The target is a TIGR04452 family lipoprotein from Leptospira.

Target sequence: MKHKIKIILFTIFINYCSITGYEGEKGSEVKKSLSELLISLALADNNTESNLIIVNIFLNRIEDKTYYREDPVADCKKRISYLFLRILDSNFTFQINCNLKAKGYFN

Starting antibody Fv, numbered sequentially along each chain: VH: QVQLVQSGAEVKKPGASVKVSCKAFGYNFTVGLMHWVRQAPGQGLEWVGWIIPNVALTRYAQKFQGRVTMTRDTSISTAYMELSRLRSDDTAVYYCARNEAGLKSIVLAYWGQGTMVTVSS VL: DIQMTQSPSSVSASVGDRVTIACQASQSISSYLNWYQQRPGKAPQLLIYKASILLSGVPSRFSGSGSGTDFTLTINSLQPEDFATYYCQQNDSYPLTFGGGTKLEIK

The predicted pose of the binder on its target:
Amino acid sequence: MKHKIKIILFTIFINYCSITGYEGEKGSEVKKSLSELLISLALADNNTESNLIIVNIFLNRIEDKTYYREDPVADCKKRISYLFLRILDSNFTFQINCNLKAKGYFN
Amino acid sequence: QVQLVQSGAEVKKPGASVKVSCKAFGYNFTVGLMHWVRQAPGQGLEWVGWIIPNVALTRYAQKFQGRVTMTRDTSISTAYMELSRLRSDDTAVYYCARNEAGLKSIVLAYWGQGTMVTVSS
Amino acid sequence: DIQMTQSPSSVSASVGDRVTIACQASQSISSYLNWYQQRPGKAPQLLIYKASILLSGVPSRFSGSGSGTDFTLTINSLQPEDFATYYCQQNDSYPLTFGGGTKLEIK
């Protein structure tokens, strides 16, 4: 029983690692999808030029060839969309606070 | 060569709904906004609202809140505007219009040809 | 909502004339004002944005000026193709609002 459980957990862990090793989003694709959303939001607000500068600074922190965990990327898109609701009620400067998680050797 | 092509004219009775389509060509539909503007015969322009096709986020003028729904289908680069509980004073040409990102301003730079919606008893 | 008042509602002028169209906002909109031309039976076309910046391809006989609440569109040396209706539109705050229009008729 205990030996079987260790073998099953190890097999599941190996399969999980193999599956998730390439399932993250590549930084170039994350940058593309976030830029499409962020540019769209900047074009809806009067502070367009200043917000596009902030967008560029944020996007340049994303490494093109690094893989990022999908859940933090999805959460980032949600936070960005929510930011827009606040901007339309005031002439607001963007504050993009996303916690993107790179897939690394010791994540 | 941005182009916006709208659906054909519609005739409706009071109380009905109408759904106008706007198909986009020549740009990335998931970047920017799609505005809707109407013009009653012989009258001025009135902003209805916009949609951000990327996430289907919408904003409507207060006067249309509760009667207008803006949607899109990104797979066919098409935006939609649906107006319900139609009245005779909803008779107008309905335009879709989009931004120009290079201008870095809220502008209606590219316009569809317009869709005439006639509401009559 | 910001109300935009255009004057005159219509004007008749001759080819070669100078025409000035006024637009007044109910509150300060800084320079967040656009001008559109609408020829009969056609969709509007953007002429001027940020009060004074001509869209590429717009003839230099068109100019815009003003800030705050008072804005003008000027057409120097009126041409036959300039007969149309002209609209101002503020983009300072939502909802976006248009002036009532100025119909320019050429004698």

All structures and binding outcomes described here are computed predictions rather than measurements.

The first design carries heavy-chain p.Leu33Met/p.Asn54Met/p.Arg59Leu, and predicted affinity falls sharply. In the starting antibody, heavy-chain Leu33 in CDR-H1 rests against target Leu43 and Ala44, while in CDR-H2 Asn54 lies against target Leu37 and Arg59 against target Leu88. More hydrophobic side chains might seem a natural match for these leucines, but the mutant cannot be placed reliably on the target, and no one mutation can be blamed. The starting antibody remains the incumbent, the best design so far, on which each new one is built.

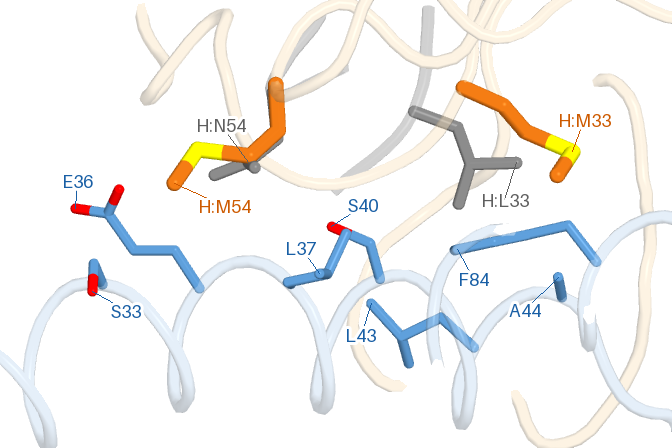
Heavy-chain p.Leu33Met/p.Asn54Met, with old side chains in gray, new ones in orange and target residues, including Leu37, Leu43 and Ala44, in blue. Dashes in these pictures mark polar contacts in a single prediction; the text goes by what most predictions agree on, which may be fewer bonds.

With heavy-chain p.Ile52Val, predicted binding is improved. Ile52 in CDR-H2 touches target Ser40 and Phe84; valine, a carbon smaller, keeps only Phe84. Nearby, heavy-chain Arg59 leaves target Leu88 to form a salt bridge with target Asp89 and a hydrogen bond to the backbone of target Ile87, and heavy-chain Leu57 picks up target Ser81. Heavy-chain Trp50 also loses target Leu88, and light-chain Lys50 loses its salt bridge to target Glu49. The smaller side chain probably lets CDR-H2 settle into a more favorable position. This design becomes the incumbent.

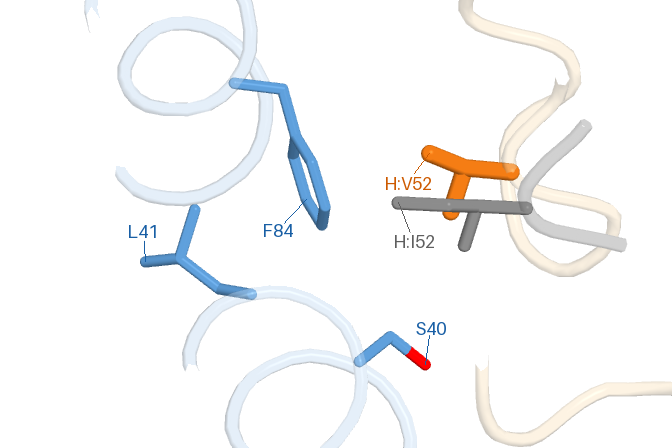
Heavy-chain p.Ile52Val beside target Ser40, Leu41 and Phe84.

Combining heavy-chain p.Gly32Asn/p.Asn54Asp with light-chain p.Tyr32His is predicted to destabilize the complex severely. In the incumbent, the backbone of heavy-chain Gly32 hydrogen-bonds to target Ser40, heavy-chain Asn54 meets target Leu37, and light-chain Tyr32 in CDR-L1 leans on target Asn46. No trustworthy bound arrangement emerges for the mutant. Crowding where the glycine was, or a new negative charge near target Glu36, could be responsible, but this design cannot separate the effects.

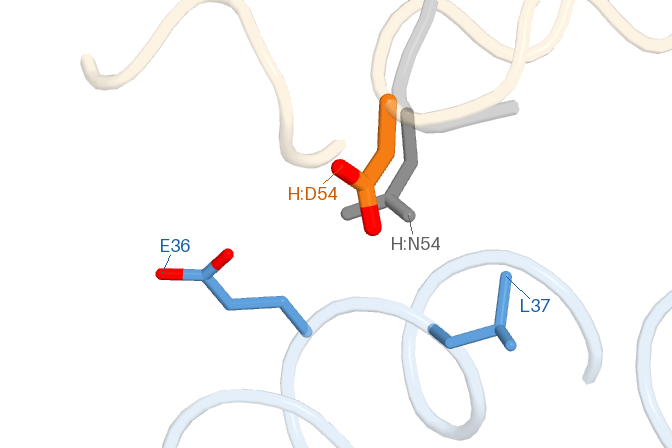
Heavy-chain p.Asn54Asp, superimposed on the incumbent's pose, near target Glu36 and Leu37.

The modelled interaction gets weaker when heavy-chain p.Ile106Phe is paired with light-chain p.Tyr32Arg/p.Asp92Ser. Heavy-chain Ile106 in CDR-H3 spans target Ala44, Asp45 and Asn46, whereas phenylalanine retains only Ala44. Light-chain Arg32 still lies against target Asn46, but light-chain Ser92 lacks the backbone hydrogen bond that aspartate makes to that residue. Heavy-chain Leu57 and Arg59 also give up the contacts gained with Val52, suggesting that the disturbance spreads across the interface. None of these mutations is kept.

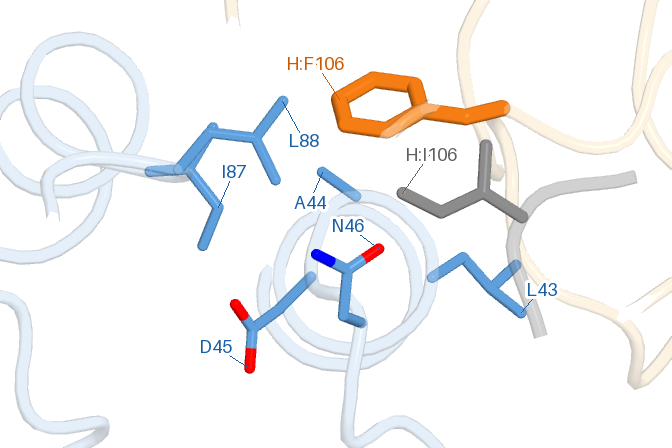
Heavy-chain p.Ile106Phe among target residues including Ala44, Asp45 and Asn46.

Heavy-chain p.Gly32Gln, on its own, is predicted to diminish binding greatly. This CDR-H1 glycine brings its backbone close enough to the target helix to hydrogen-bond with Ser40, and the glutamine variant has no dependable placement. There is probably little room for a side chain here, which would also fit the earlier loss in the design containing asparagine at this position.

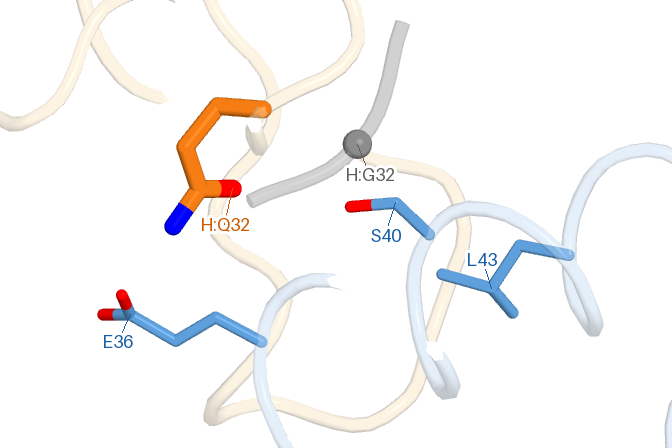
Heavy-chain p.Gly32Gln with target Glu36, Ser40 and Leu43.

With heavy-chain p.Val55Tyr, predicted affinity falls steeply. Valine gives CDR-H2 a compact hydrophobic contact with target Leu37. A large aromatic ring may be awkward to fit there, although the mutant's position on the target is too uncertain to show what tyrosine does. The incumbent keeps valine.

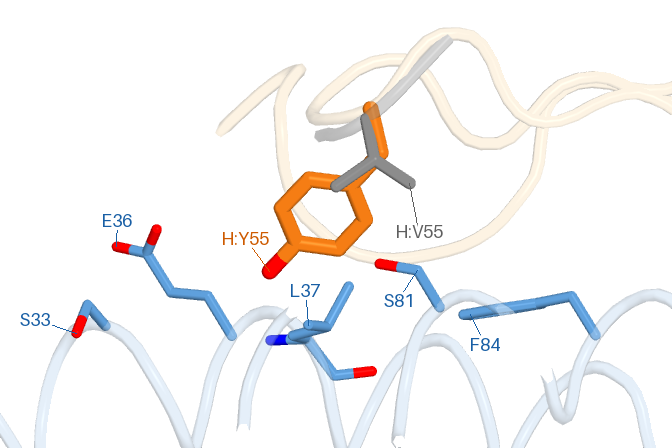
Heavy-chain p.Val55Tyr, overlaid on the incumbent's pose, with target residues including Leu37, Ser81 and Phe84.

Light-chain p.Tyr94Thr makes the modelled interaction much weaker. This CDR-L3 tyrosine hydrogen-bonds to the backbone of target Ala44 and lies against target Leu88. Threonine also has a hydroxyl but is apparently too short for the job: the bond disappears and Leu88 is only grazed. Heavy-chain Trp50, Asn99 and Ile106 also lose their contacts with target Phe84, Leu43 and Asn46, respectively, so the tyrosine may help seat both chains.

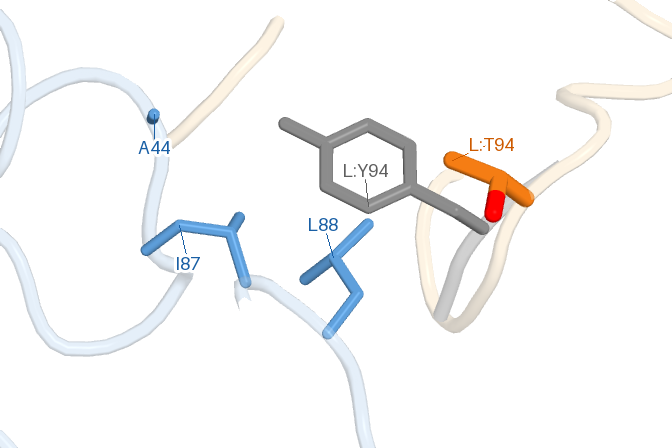
Light-chain p.Tyr94Thr next to target Ala44, Ile87 and Leu88.

At the neighboring position, light-chain p.Ser93Trp is predicted to destabilize the complex markedly. Serine only brushes target Leu88, and tryptophan could in principle bury more of that leucine, but no convincing complex is obtained. The serine's slight contact does not explain so large a loss; perhaps the indole crowds the target or distorts CDR-L3.

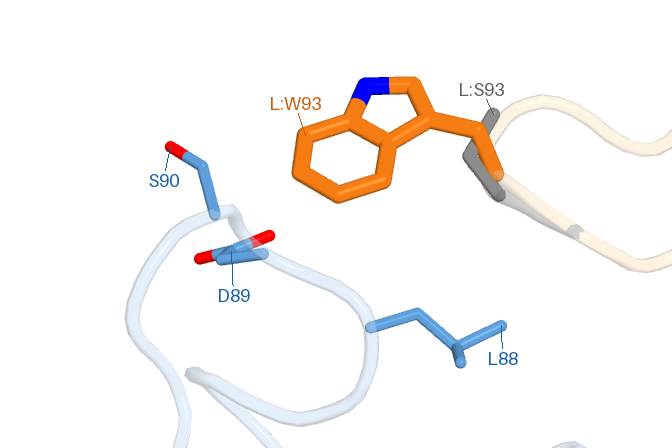
Light-chain p.Ser93Trp, placed on the incumbent's pose, near target Leu88, Asp89 and Ser90.

Heavy-chain p.Asn28Ser/p.Asn54His/p.Lys104Gly leaves predicted binding essentially unchanged. Heavy-chain His54 keeps the contact with target Leu37 and adds packing and hydrogen bonds to target Ser33 and Glu36. New hydrogen bonds also link heavy-chain Arg59 to the backbone of target Phe84, and heavy-chain Ser105 and Ile106 to target Asn46. Against that, heavy-chain position 28 loses its hydrogen bond to target Glu36, position 104 its packing against target Thr48 and Glu49, and Asn99 its contact with target Leu43. Gains and losses seem to cancel, and the incumbent stays.

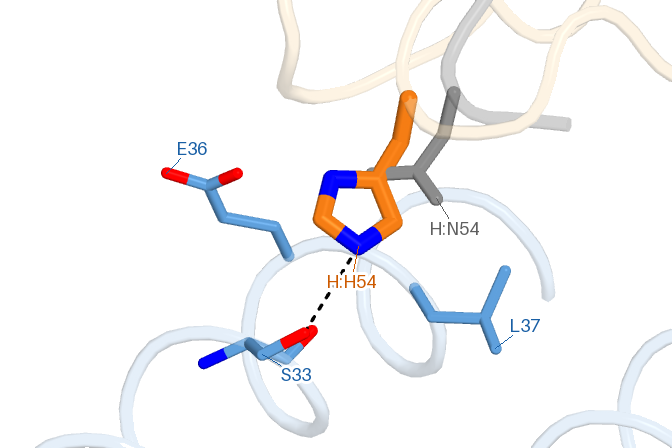
Heavy-chain p.Asn54His alongside target Ser33, Glu36 and Leu37.

With heavy-chain p.Leu33Tyr, predicted binding is reduced. Tyrosine preserves leucine's packing against target Leu43 and Ala44 and adds a hydrogen bond to the Leu43 backbone, while light-chain Asn91 gains one to target Asn46. However, light-chain Tyr94 loses its bond to the backbone of target Ala44. The larger ring may be displacing an interaction worth more than those it adds, in keeping with the cost of replacing Tyr94.

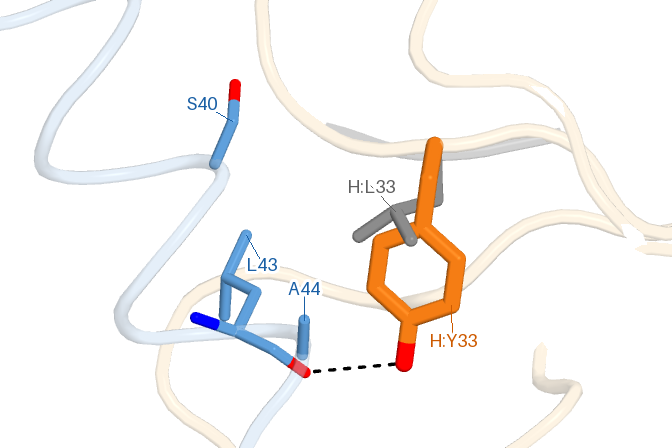
Heavy-chain p.Leu33Tyr with target Ser40, Leu43 and Ala44.

Heavy-chain p.Thr30Asp/p.Leu103Pro together with light-chain p.Asp92Asn is predicted to boost binding. The contacts do not explain why. Heavy-chain Asp30 replaces threonine's hydrogen bond to target Glu36 with a close approach of like charges. Heavy-chain position 103 trades a glancing contact with target Leu43 for another with target Leu52. Light-chain position 92 loses its backbone hydrogen bond to target Asn46, and heavy-chain Ile106 comes away from target Ala44, Asp45 and Asn46. Proline might stiffen CDR-H3, or removing the light-chain charge might suit a site bearing acidic residues, but neither effect is isolated. All three mutations pass into the new incumbent.

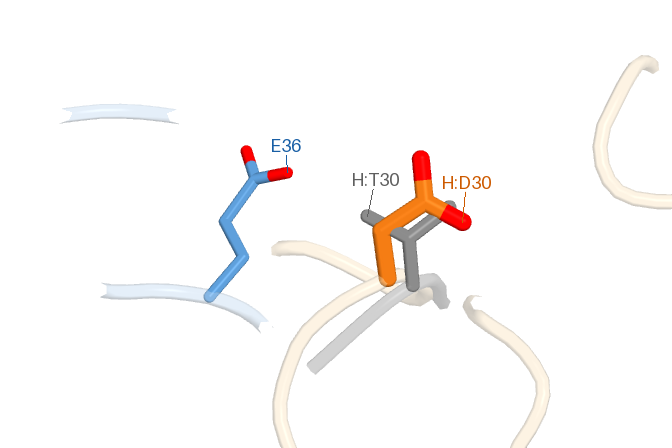
Heavy-chain p.Thr30Asp beside target Glu36.

Heavy-chain p.Val55Tyr is now made in this background, and predicted affinity falls. This time the tyrosine can be placed: it keeps valine's contact with target Leu37 and also reaches target Ser81. The added contact brings no net benefit, and the losses in both backgrounds suggest that a compact side chain fits better here.

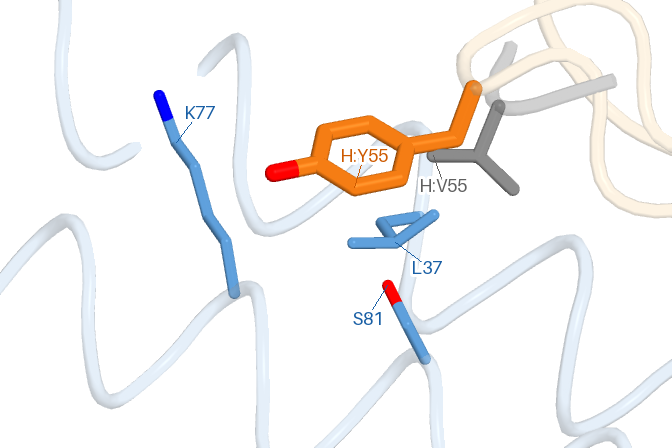
Heavy-chain p.Val55Tyr with target Leu37, Lys77 and Ser81.

After heavy-chain p.Leu57Met, predicted binding is about the same. The CDR-H2 leucine sits against target Ser81 and Phe84, whereas methionine meets target Leu85 instead. This looks like an even exchange between similarly sized hydrophobic side chains on the same target helix. Leucine is retained.

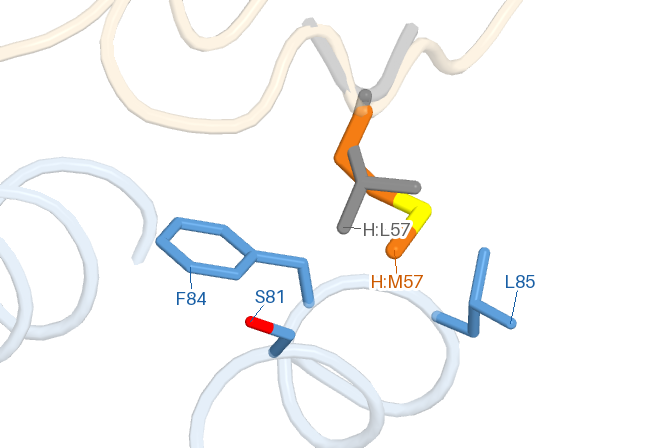
Heavy-chain p.Leu57Met near target Ser81, Phe84 and Leu85.

With heavy-chain p.Arg59Phe, the modelled interaction gets far weaker. Phenylalanine can supply neither arginine's salt bridge to target Asp89 nor its hydrogen bond to the backbone of target Ile87. It finds no consistent partner, and the antibody docks differently, so those polar contacts probably help set the orientation. The first design also put a hydrophobic residue here, though alongside other mutations and before arginine had these partners.

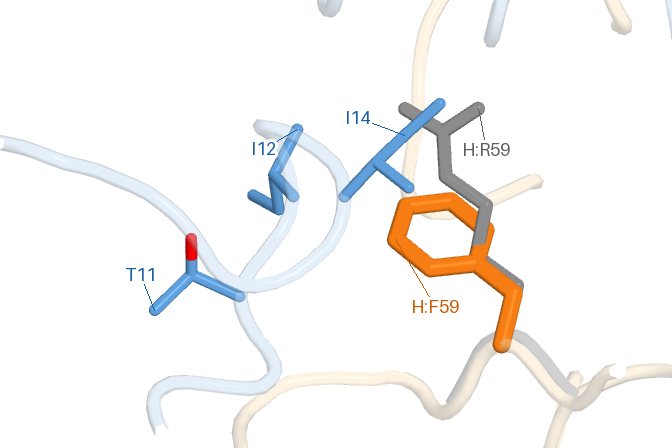
Heavy-chain p.Arg59Phe, with the incumbent superimposed on the new pose, near target Thr11, Ile12 and Ile14.

Heavy-chain p.Val52Met/p.Glu100Met with light-chain p.Asn91Ser is predicted to diminish binding sharply. Heavy-chain Met52 contacts target Ser40 in place of Phe84, and heavy-chain Met100 loses glutamate's faint touch on target Leu43. Light-chain Ser91 preserves the backbone hydrogen bond to target Asn46. Heavy-chain Ile106 regains target Ala44 and Asp45, but heavy-chain Leu33, Asn54 and Leu57 lose target Leu43, Leu37 and Ser81, respectively. The longer residue at heavy-chain position 52 may unseat CDR-H2, consistent with valine outperforming isoleucine, though the other mutations could contribute. The incumbent stands.

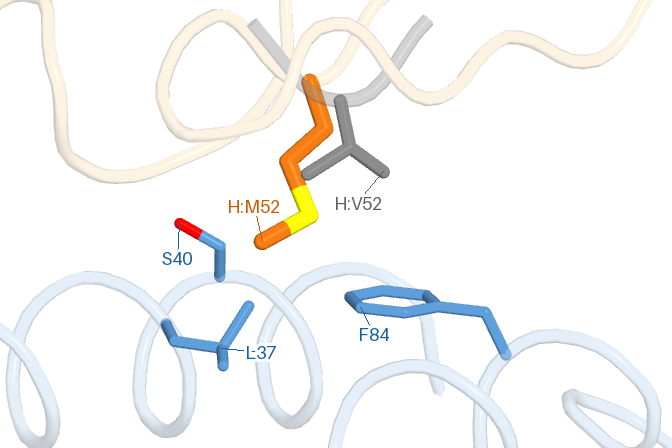
Heavy-chain p.Val52Met with target Leu37, Ser40 and Phe84.

The best design overall carries heavy-chain p.Thr30Asp/p.Ile52Val/p.Leu103Pro and light-chain p.Asp92Asn. Its predicted binding is improved over the starting antibody, and its interface is modelled with moderate confidence.

Its sequence: VH: QVQLVQSGAEVKKPGASVKVSCKAFGYNFDVGLMHWVRQAPGQGLEWVGWIVPNVALTRYAQKFQGRVTMTRDTSISTAYMELSRLRSDDTAVYYCARNEAGPKSIVLAYWGQGTMVTVSS VL: DIQMTQSPSSVSASVGDRVTIACQASQSISSYLNWYQQRPGKAPQLLIYKASILLSGVPSRFSGSGSGTDFTLTINSLQPEDFATYYCQQNNSYPLTFGGGTKLEIK

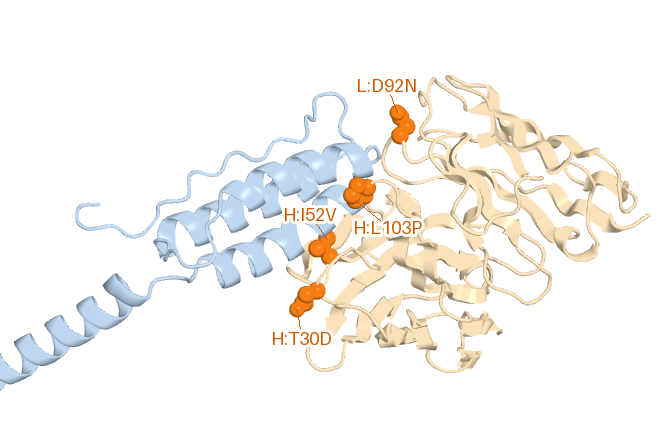
The whole final complex, with the target in pale blue, the antibody in pale orange and side chains that differ from the start as orange spheres.

Against this target, the predictions favor compact side chains fitted to the helices, supported by well-placed polar contacts. Along the target helix from Glu36 to Ala44, that means glycine at heavy-chain position 32, with its backbone bonded to target Ser40, and aliphatic residues at heavy-chain Val31, Leu33 and Val55. Around target Phe84, heavy-chain Trp50 is joined by a small hydrophobic residue at position 52, where valine is the only mutation shown to improve predicted binding on its own; heavy-chain position 57 accepts leucine or methionine. The polar anchors appear to need reach: heavy-chain Arg59 for target Asp89 and the Ile87 backbone, and light-chain Tyr94 for the backbone of target Ala44, with its ring against target Leu88. Heavy-chain Asp30 and Pro103 and light-chain Asn92 are supported only as a set.

The predictions argue against adding a side chain at heavy-chain position 32, placing large aromatics at heavy-chain positions 33 and 55 or light-chain position 93, and giving up either polar anchor. Extra contacts alone are a poor guide, since bulkier residues can touch more of this target and still lower predicted affinity.